# Fitting a minibinder to a ClbS/DfsB helix bundle

A tryptophan sits on a loop of our target, between a lysine and an asparagine, offering a broad aromatic ring in polar surroundings. The target is a bacterial four-helix bundle protein of the ClbS/DfsB family, and its partner here is a 66-residue minibinder.

Target sequence: MNVPQTKSELLLAIDKNFNKLISYLNAIPPELTLDNSMDGHCKGTEMSVRDLVSYLLGWNTLVVKWITSDGKGLPVNFPETGFKWNQLGLLAQKFYSDYSELDYNALITELEEVKDEIVKLIDGLTDDALYAKPWYTKWTMGRMISFNTSSPYANANGRLRKWAKNNSISLK

Starting binder: MKKMSKEQEEKAEKLLDELYFILYELKQNDDFSKKERKELRKSIIETIIELIKVLLGYDSDFFKNR

In silico complex, binder last:
């Protein structure tokens, strides 16, 4: 799939990649999601399937925060208040901690809800608002959304296929 | 090199932040197509060039005014 360049393409990319993600996540028995048996985002580290869901939930929640704060005229601190782009390992650890009290099925529900909120926010924006001008540095709003939604969903789908193969789990 | 204004320092910092952002995306999202990776690598080069221009233009301005 090419990088989305329009509102319609962005919504399609999110829908396609997220639906595949949810299909995979729902196929995994929850008791298998706590083991640190998946390659982590930092080289040489490991994470659980649960951590992956928390990671995606954290990033999608930030996307909602960015767009809603910007729409209210409030300052937006990219990627997050107190973090710079070279501190994303620390930010990932924060996400794992932030959602540590939710069980696996609750995490999936929260992820579905935040994705629906992102879609609702995109629906309320024009093509011009999303793609006509830079929003963060030289990147359009639509590009920043896809960087932090549809692309991570696709990456997560690849990680889950590899993990499932390594653990003899069917994602069908 | 002469001291940069607050505005120029902020511009240089934003360019450096963008560089870290793009490098992170290339490292963490390996689902990008060949075309997407080329786009991001081009953006890295362009970002570095703009950072250099900020540094050189500031140097040039200070020498002309002194």
């Amino acid at each position: 799939m090419n990088v989305p360049q329009t509102k319609s393409e962005l919504l399609l990319a999110i829908d396609k990649n997220f639906n595949k993600l949810i299909s995979y996540l729902n196929a995994i028995p929850p008791e298998l999601t706590l083991d640190n048996s998946m390659d982590g985002h930092c080289k040489g580290t490991e994470m659980s399937v649960r951590d992956l869901v928390s990671y995606l939930l954290g990033w999608n929640t930030l996307v909602v925060k960015w767009i809603t704060s910007d729409g209210k005229g409030l300052p937006v601190n990219f990627p997050e208040t107190g973090f710079k782009w070279n501190q994303l390992g620390l930010l990932a650890q924060k996400f794992y901690s932030d959602y540590s009290e939710l069980d696996y099925n609750a995490l999936i529900t929260e992820l579905e809800e935040v994705k629906d909120e992102i879609v609702k926010l995109i629906d309320g924006l024009t093509d011009d608002a999303l793609y006509a001008k830079p929003w963060y540095t030289k990147w359009t709003m639509g590009r920043m959304i896809s960087f932090n939604t549809s692309s991570p969903y696709a990456n997560a789908n690849g990680r889950l296929r590899k993990w499932a193969k390594n653990n003899s789990i069917s994602l069908k | 090199m002469k001291k940069m204004s607050k505005e120029q320092e902020e511009k240089a910092e934003k360019l450096l932040d963008e560089l870290y952002f793009i490098l992170y995306e290339l490292k963490q999202n390996d689902d990008f197509s060949k075309k997407e990776r080329k786009e991001l690598r081009k953006s890295i080069i362009e970002t570095i060039i703009e950072l250099i221009k900020v540094l050189l233009g500031y140097d040039s301005d200070f020498f002309k005014n002194r």

That tryptophan is Trp85, and the target's Trp139 and Phe147 add more aromatic surface to the site. The binder meets them with two helices joined by a loop. Every structure and outcome here is computed, and none has been measured. Each candidate is compared with the working design, the best one so far.

## The aromatic patch and its edges

Problem: Binder Phe21 lies against target Trp85, Trp139, Met144 and Phe147, and binder Glu25 also rests on Phe147. What follows from Phe21 to Met with Glu25 to Ile?

Solution: The pair is predicted to be neutral and is not kept. Met21 trades target Phe147 for Tyr136, while Ile25 stays on Phe147. A flexible hydrophobic chain may be a fair substitute for the ring.

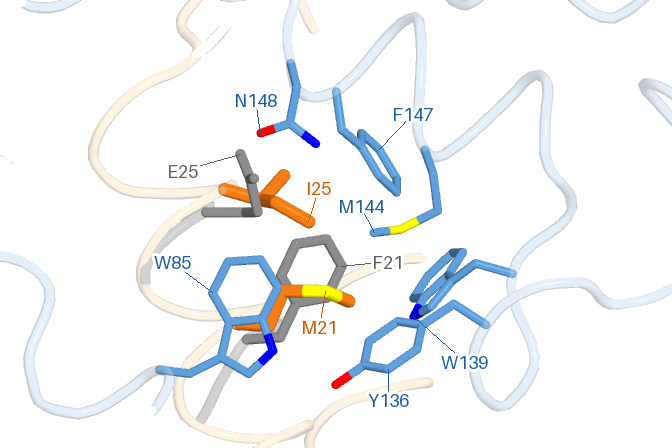
Phe21 to Met and Glu25 to Ile near target Trp85, Trp139 and Phe147, with old side chains gray, new ones orange and target residues blue. Here and below, any dashes link polar atoms that lie close in one sampled model; the text goes by what most predictions agree on, which may be fewer bonds.

Problem: Does Glu25 to Gln, which removes a charge beside target Phe147, make a difference?

Solution: The modelled interaction hardly changes, so Glu25 stays. Glutamine, similar in shape, leans on the same ring.

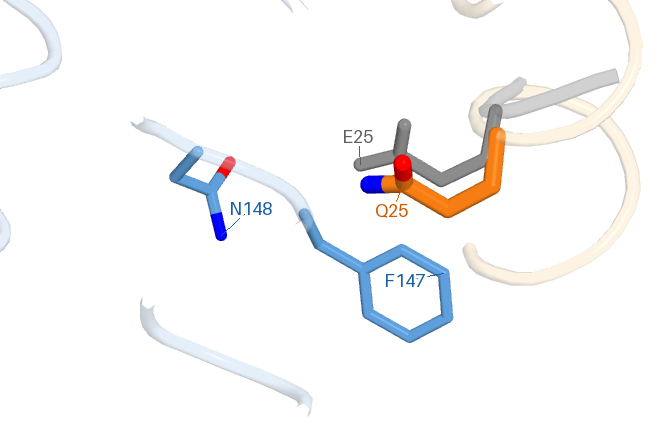
Glu25 to Gln beside target Phe147 and Asn148.

Problem: The backbone of binder Gln28 hydrogen-bonds to target Asn155. What if Gln28 to Val accompanies Phe21 to Met in the aromatic patch?

Solution: This candidate ties in silico and is set aside. Met21 keeps the ring's partners and adds target Tyr136. Val28 touches target His41 and retains the backbone bond, which needs no particular side chain.

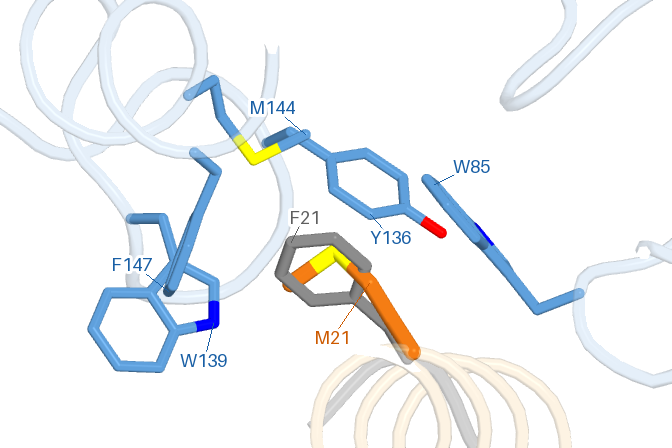
Phe21 to Met among target Trp85, Tyr136, Trp139, Met144 and Phe147.

Problem: Leu40, on the binder's second helix, contacts target Trp139 and Phe147. How does Leu40 to Ser fare?

Solution: The prediction is neutral, and leucine remains. Serine only grazes Trp139. In the binder's loop, Asn29 and Asp31 gain hydrogen bonds to target Ser151 while Asp30 loses its bond to target Asn155, so gains may offset losses.

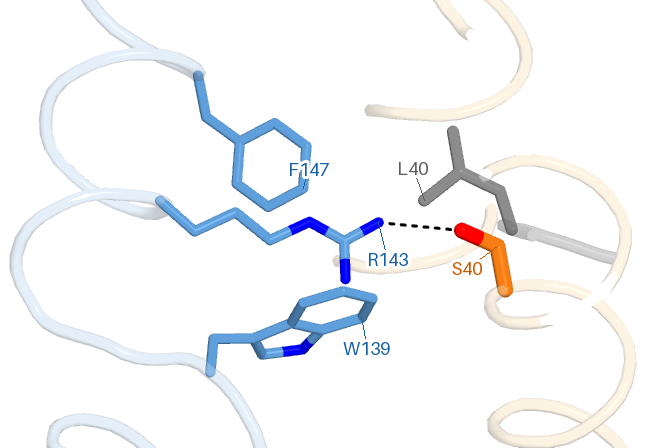
Leu40 to Ser near target Trp139, Arg143 and Phe147.

Problem: Tyr24, on the binder's first helix, hydrogen-bonds to target Tyr55 and touches Leu88. What does Tyr24 to Trp do?

Solution: It performs about equally in silico and is not adopted. Tryptophan lies against both residues without the hydrogen bond, perhaps compensating with its wider surface.

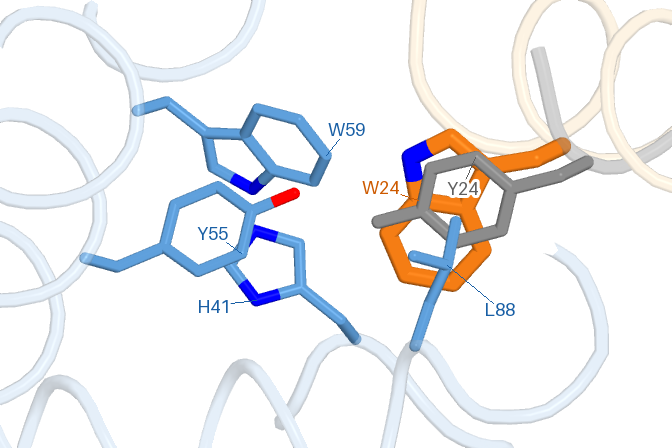
Tyr24 to Trp among target His41, Tyr55, Trp59 and Leu88.

## Beside the target's N-terminus

Problem: Glu36, on the binder's second helix, touches target Val3 and hydrogen-bonds to its backbone. What should we expect from Glu36 to Ile?

Solution: The mutation is predicted to be beneficial and enters the working design. Isoleucine gives up the bond but stays against Val3, plausibly a better match for that nonpolar side chain. Binder Asp31 also gains a hydrogen bond to target Asn155, and binder Phe32 reaches target Ser151.

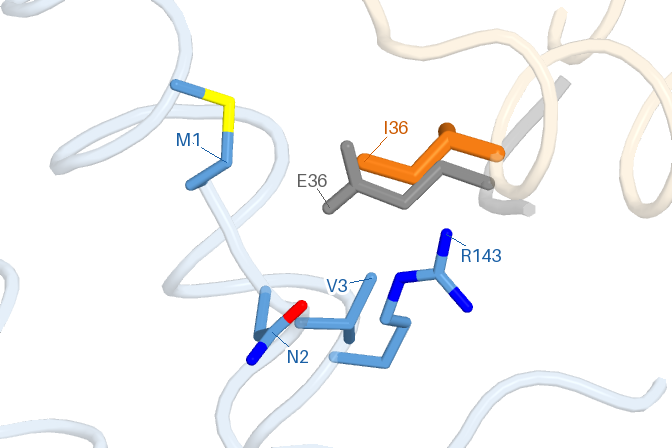
Glu36 to Ile near target Met1, Val3 and Arg143.

## Polar side chains on the first helix

Problem: Binder Glu18 rests against target Thr137. What comes of Glu18 to Asn, a shorter, uncharged residue?

Solution: The modelled interaction gets weaker, so Glu18 stays. Asparagine adds hydrogen bonds to target Thr137 and Trp139, which does not explain the decline. Losing a negative charge near target Lys138 might.

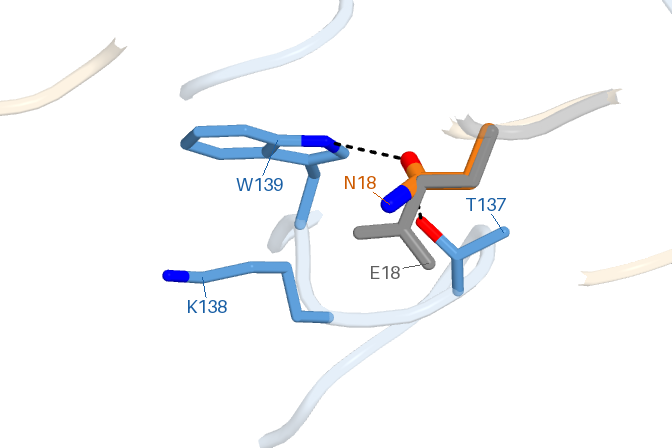
Glu18 to Asn beside target Thr137, Lys138 and Trp139.

Problem: Binder Gln28 now hydrogen-bonds to target Tyr55 and, through its backbone, to Asn155. How does the site take Gln28 to Glu?

Solution: The candidate underperforms in silico and is dropped. Glutamate gains a salt bridge with target Arg159 and bonds to His41 instead of Tyr55, while binder Asp31 loses hold of target Asn155. Another acid near binder Asp30 and Asp31 may unsettle the loop.

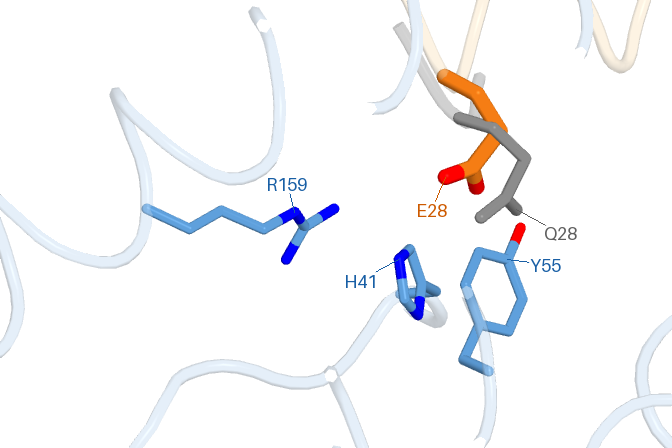
Gln28 to Glu among target His41, Tyr55 and Arg159.

Problem: Binder Glu25 still lies on target Phe147. What does Glu25 to Gln do with Ile36 in place?

Solution: This time it outperforms the working design in silico and is carried forward. Gln25 keeps the contact, and binder Gln28 loses its backbone bond to target Asn155, so the contacts offer no clear reason. An amide may be easier to bury than a charge, though its earlier neutral showing suggests that any advantage depends on the surrounding design.

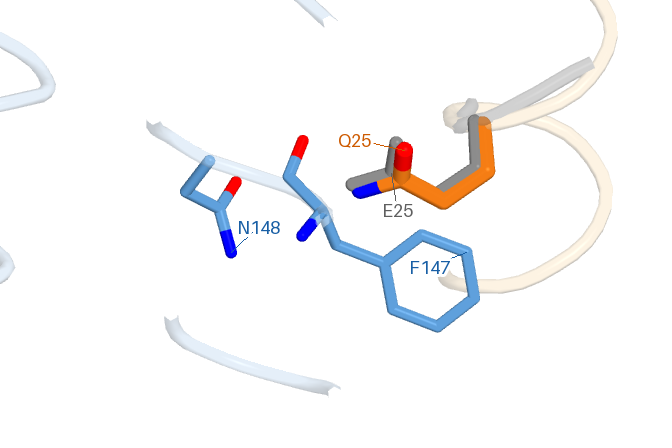
Glu25 to Gln next to target Phe147 and Asn148.

## The connecting loop and its flanking helices

Problem: Binder Phe21 sits amid the target's aromatic rings and Met144, and binder Asp31 hydrogen-bonds to target Asn155. What happens with Phe21 to Asp plus Asp31 to Asn?

Solution: The pair is predicted to be strongly deleterious and is discarded. The binder can no longer be placed reliably, leaving no new contacts to read. A charge in the hydrophobic patch is the likelier cause, since methionine is tolerated there, but neither mutation is tested alone.

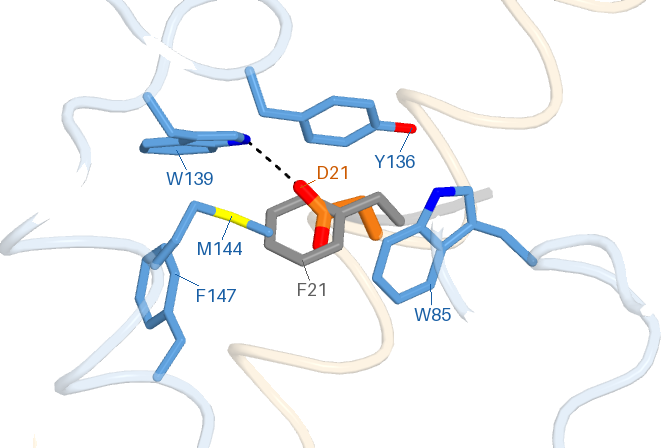
Phe21 to Asp with target Trp85, Trp139, Met144 and Phe147.

Problem: Binder Phe32 touches target Phe147 and Ser151, while binder Glu39 forms a salt bridge with target Arg143. Where do Phe32 to Ile and Glu39 to Trp lead?

Solution: The modelled interaction gets much weaker, and neither is kept. Ile32 leaves its predecessor's partners and merely brushes target Met1 and Val3. Trp39 meets target Trp139, but the salt bridge is gone, as is binder Asp31's bond to target Asn155. Either mutation, or both, could be responsible.

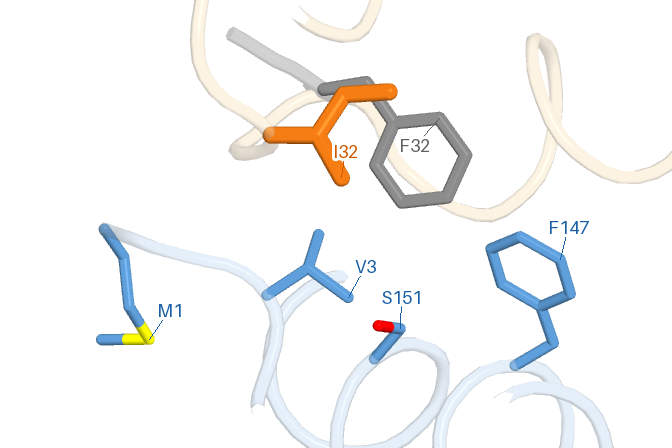
Phe32 to Ile with target Met1, Val3, Phe147 and Ser151.

## Around the target's Trp85

Problem: Binder Tyr24 now nestles against target Trp59, Trp85 and Leu88. What is the effect of Tyr24 to His?

Solution: Histidine is predicted to be beneficial and joins the working design. It keeps the same neighbours, while binder Gln28 shifts from target His41 onto Tyr55 and Pro152. Since tryptophan brings no gain here, the smaller ring may help by letting nearby residues settle.

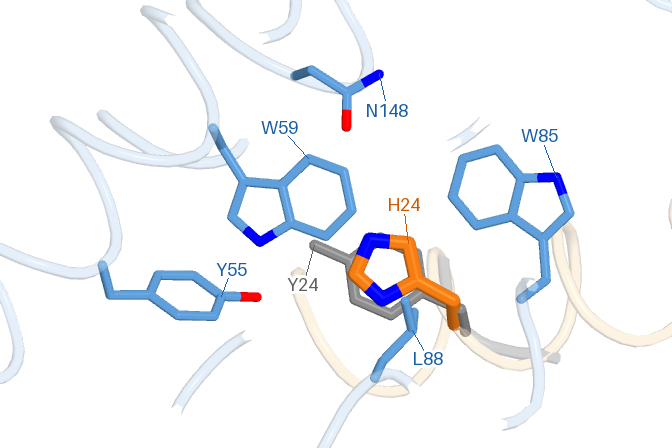
Tyr24 to His among target Tyr55, Trp59, Trp85 and Leu88.

Problem: Asp17, on the binder's first helix, touches target Trp85. How does Asp17 to Phe compare?

Solution: The result is level in silico, and the working design stands. The ring spreads across target Lys84, Trp85 and Asn86, but binder Glu46 loses its salt bridge with target Lys138, possibly cancelling any gain.

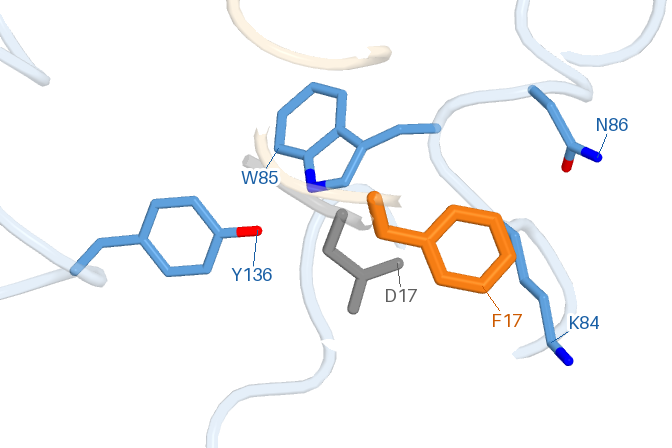
Asp17 to Phe beside target Lys84, Trp85 and Asn86.

## The rim of the interface

Problem: Binder Ile36 rests on target Val3. What about Ile36 to Tyr?

Solution: It underperforms by a wide margin in silico, so isoleucine stays. Tyrosine keeps Val3, reaches target Phe147 and hydrogen-bonds to Arg143. However, the binder loses the links from its His24, Asp30 and Asp31 to target Trp59, Arg159 and Asn155 respectively, the last a hydrogen bond. The bulky ring probably nudges the binder out of position.

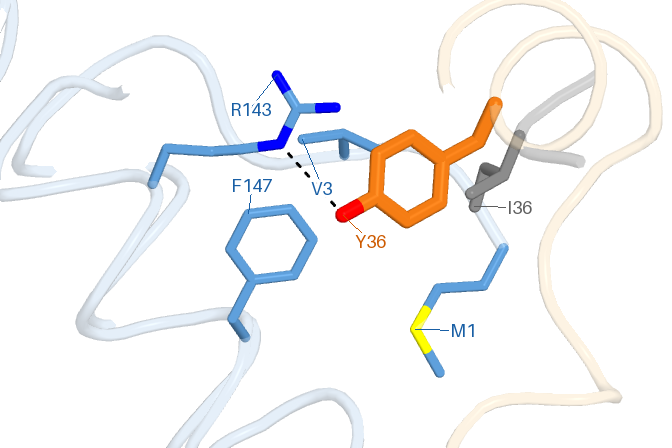
Ile36 to Tyr near target Val3, Arg143 and Phe147.

Problem: Binder Asp17 touches target Trp85, whereas Ile49, on the binder's second helix, has no lasting contact with the target. What do Asp17 to Gln and Ile49 to Lys do together?

Solution: The modelled interaction gets stronger, and both are kept. Gln17 lies along target Lys84 and Trp85, hydrogen-bonding to the Trp85 backbone and to Asn86. Lys49 finds no steady partner. Glutamine's reach and polar tip offer a plausible explanation, but the credit cannot be divided between the mutations.

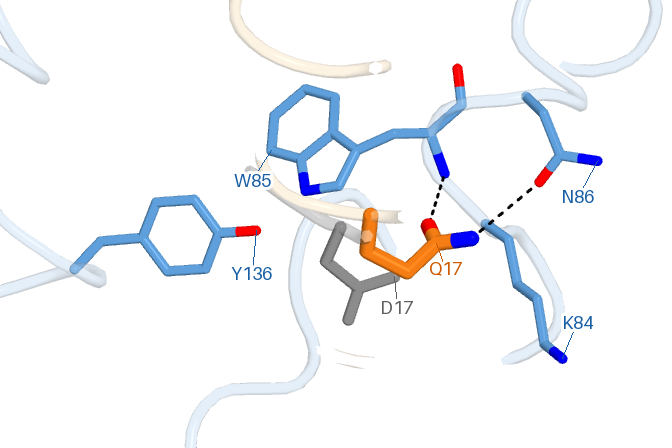
Asp17 to Gln beside target Lys84, Trp85 and Asn86.

Problem: Asp30, in the binder's loop, hydrogen-bonds to target Asn155 and pairs with Arg159. What results from Asp30 to Thr?

Solution: The mutation is predicted to be deleterious and is left out. Threonine keeps the hydrogen bond but cannot form the salt bridge, and some first-helix contacts slip. The negative charge therefore seems useful here.

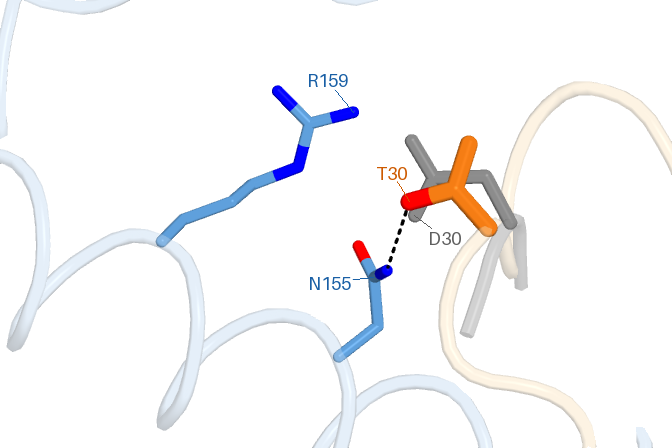
Asp30 to Thr beside target Asn155 and Arg159.

## The interface as a whole

The best design carries Asp17 to Gln, Tyr24 to His, Glu25 to Gln, Glu36 to Ile and Ile49 to Lys. It far outperforms the start in silico, and its interface is predicted with confidence.

Final binder: MKKMSKEQEEKAEKLLQELYFILHQLKQNDDFSKKIRKELRKSIIETIKELIKVLLGYDSDFFKNR

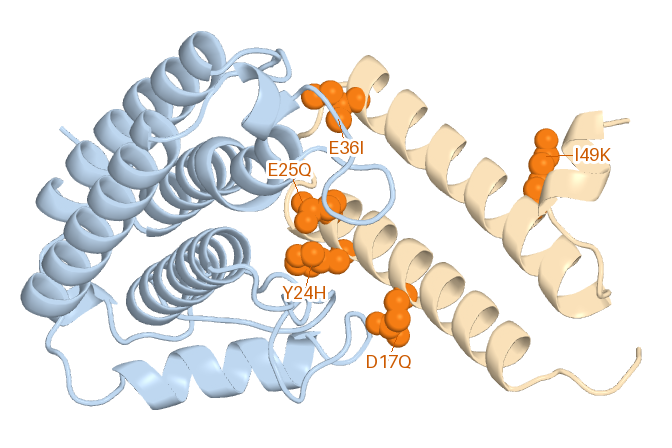
The final complex, with the target pale blue, the binder pale orange and side chains that differ from the start as orange spheres.

What does this target want? The predictions favor a hydrophobic residue, Phe or Met, at binder position 21, amid target Trp85, Trp139 and Phe147. Along the same helix they prefer a compact histidine at 24, glutamate at 18 and, once Ile36 is present, glutamine at 25. Glutamine at 17 is favored in company with lysine at 49.

In the binder's loop and second helix, they favor Asp30 facing target Arg159, Asp31 bonded to target Asn155, and a medium-sized nonpolar residue at 36 against target Val3. Binder Phe32 and Glu39 are best retained, although they are changed only as a pair, while position 40 tolerates serine.

The predictions argue against an acid at 28, a bulky tyrosine at 36 and, probably, a charge at 21. They also discourage adding local contacts at the expense of the loop's bonds to target Asn155 and Arg159.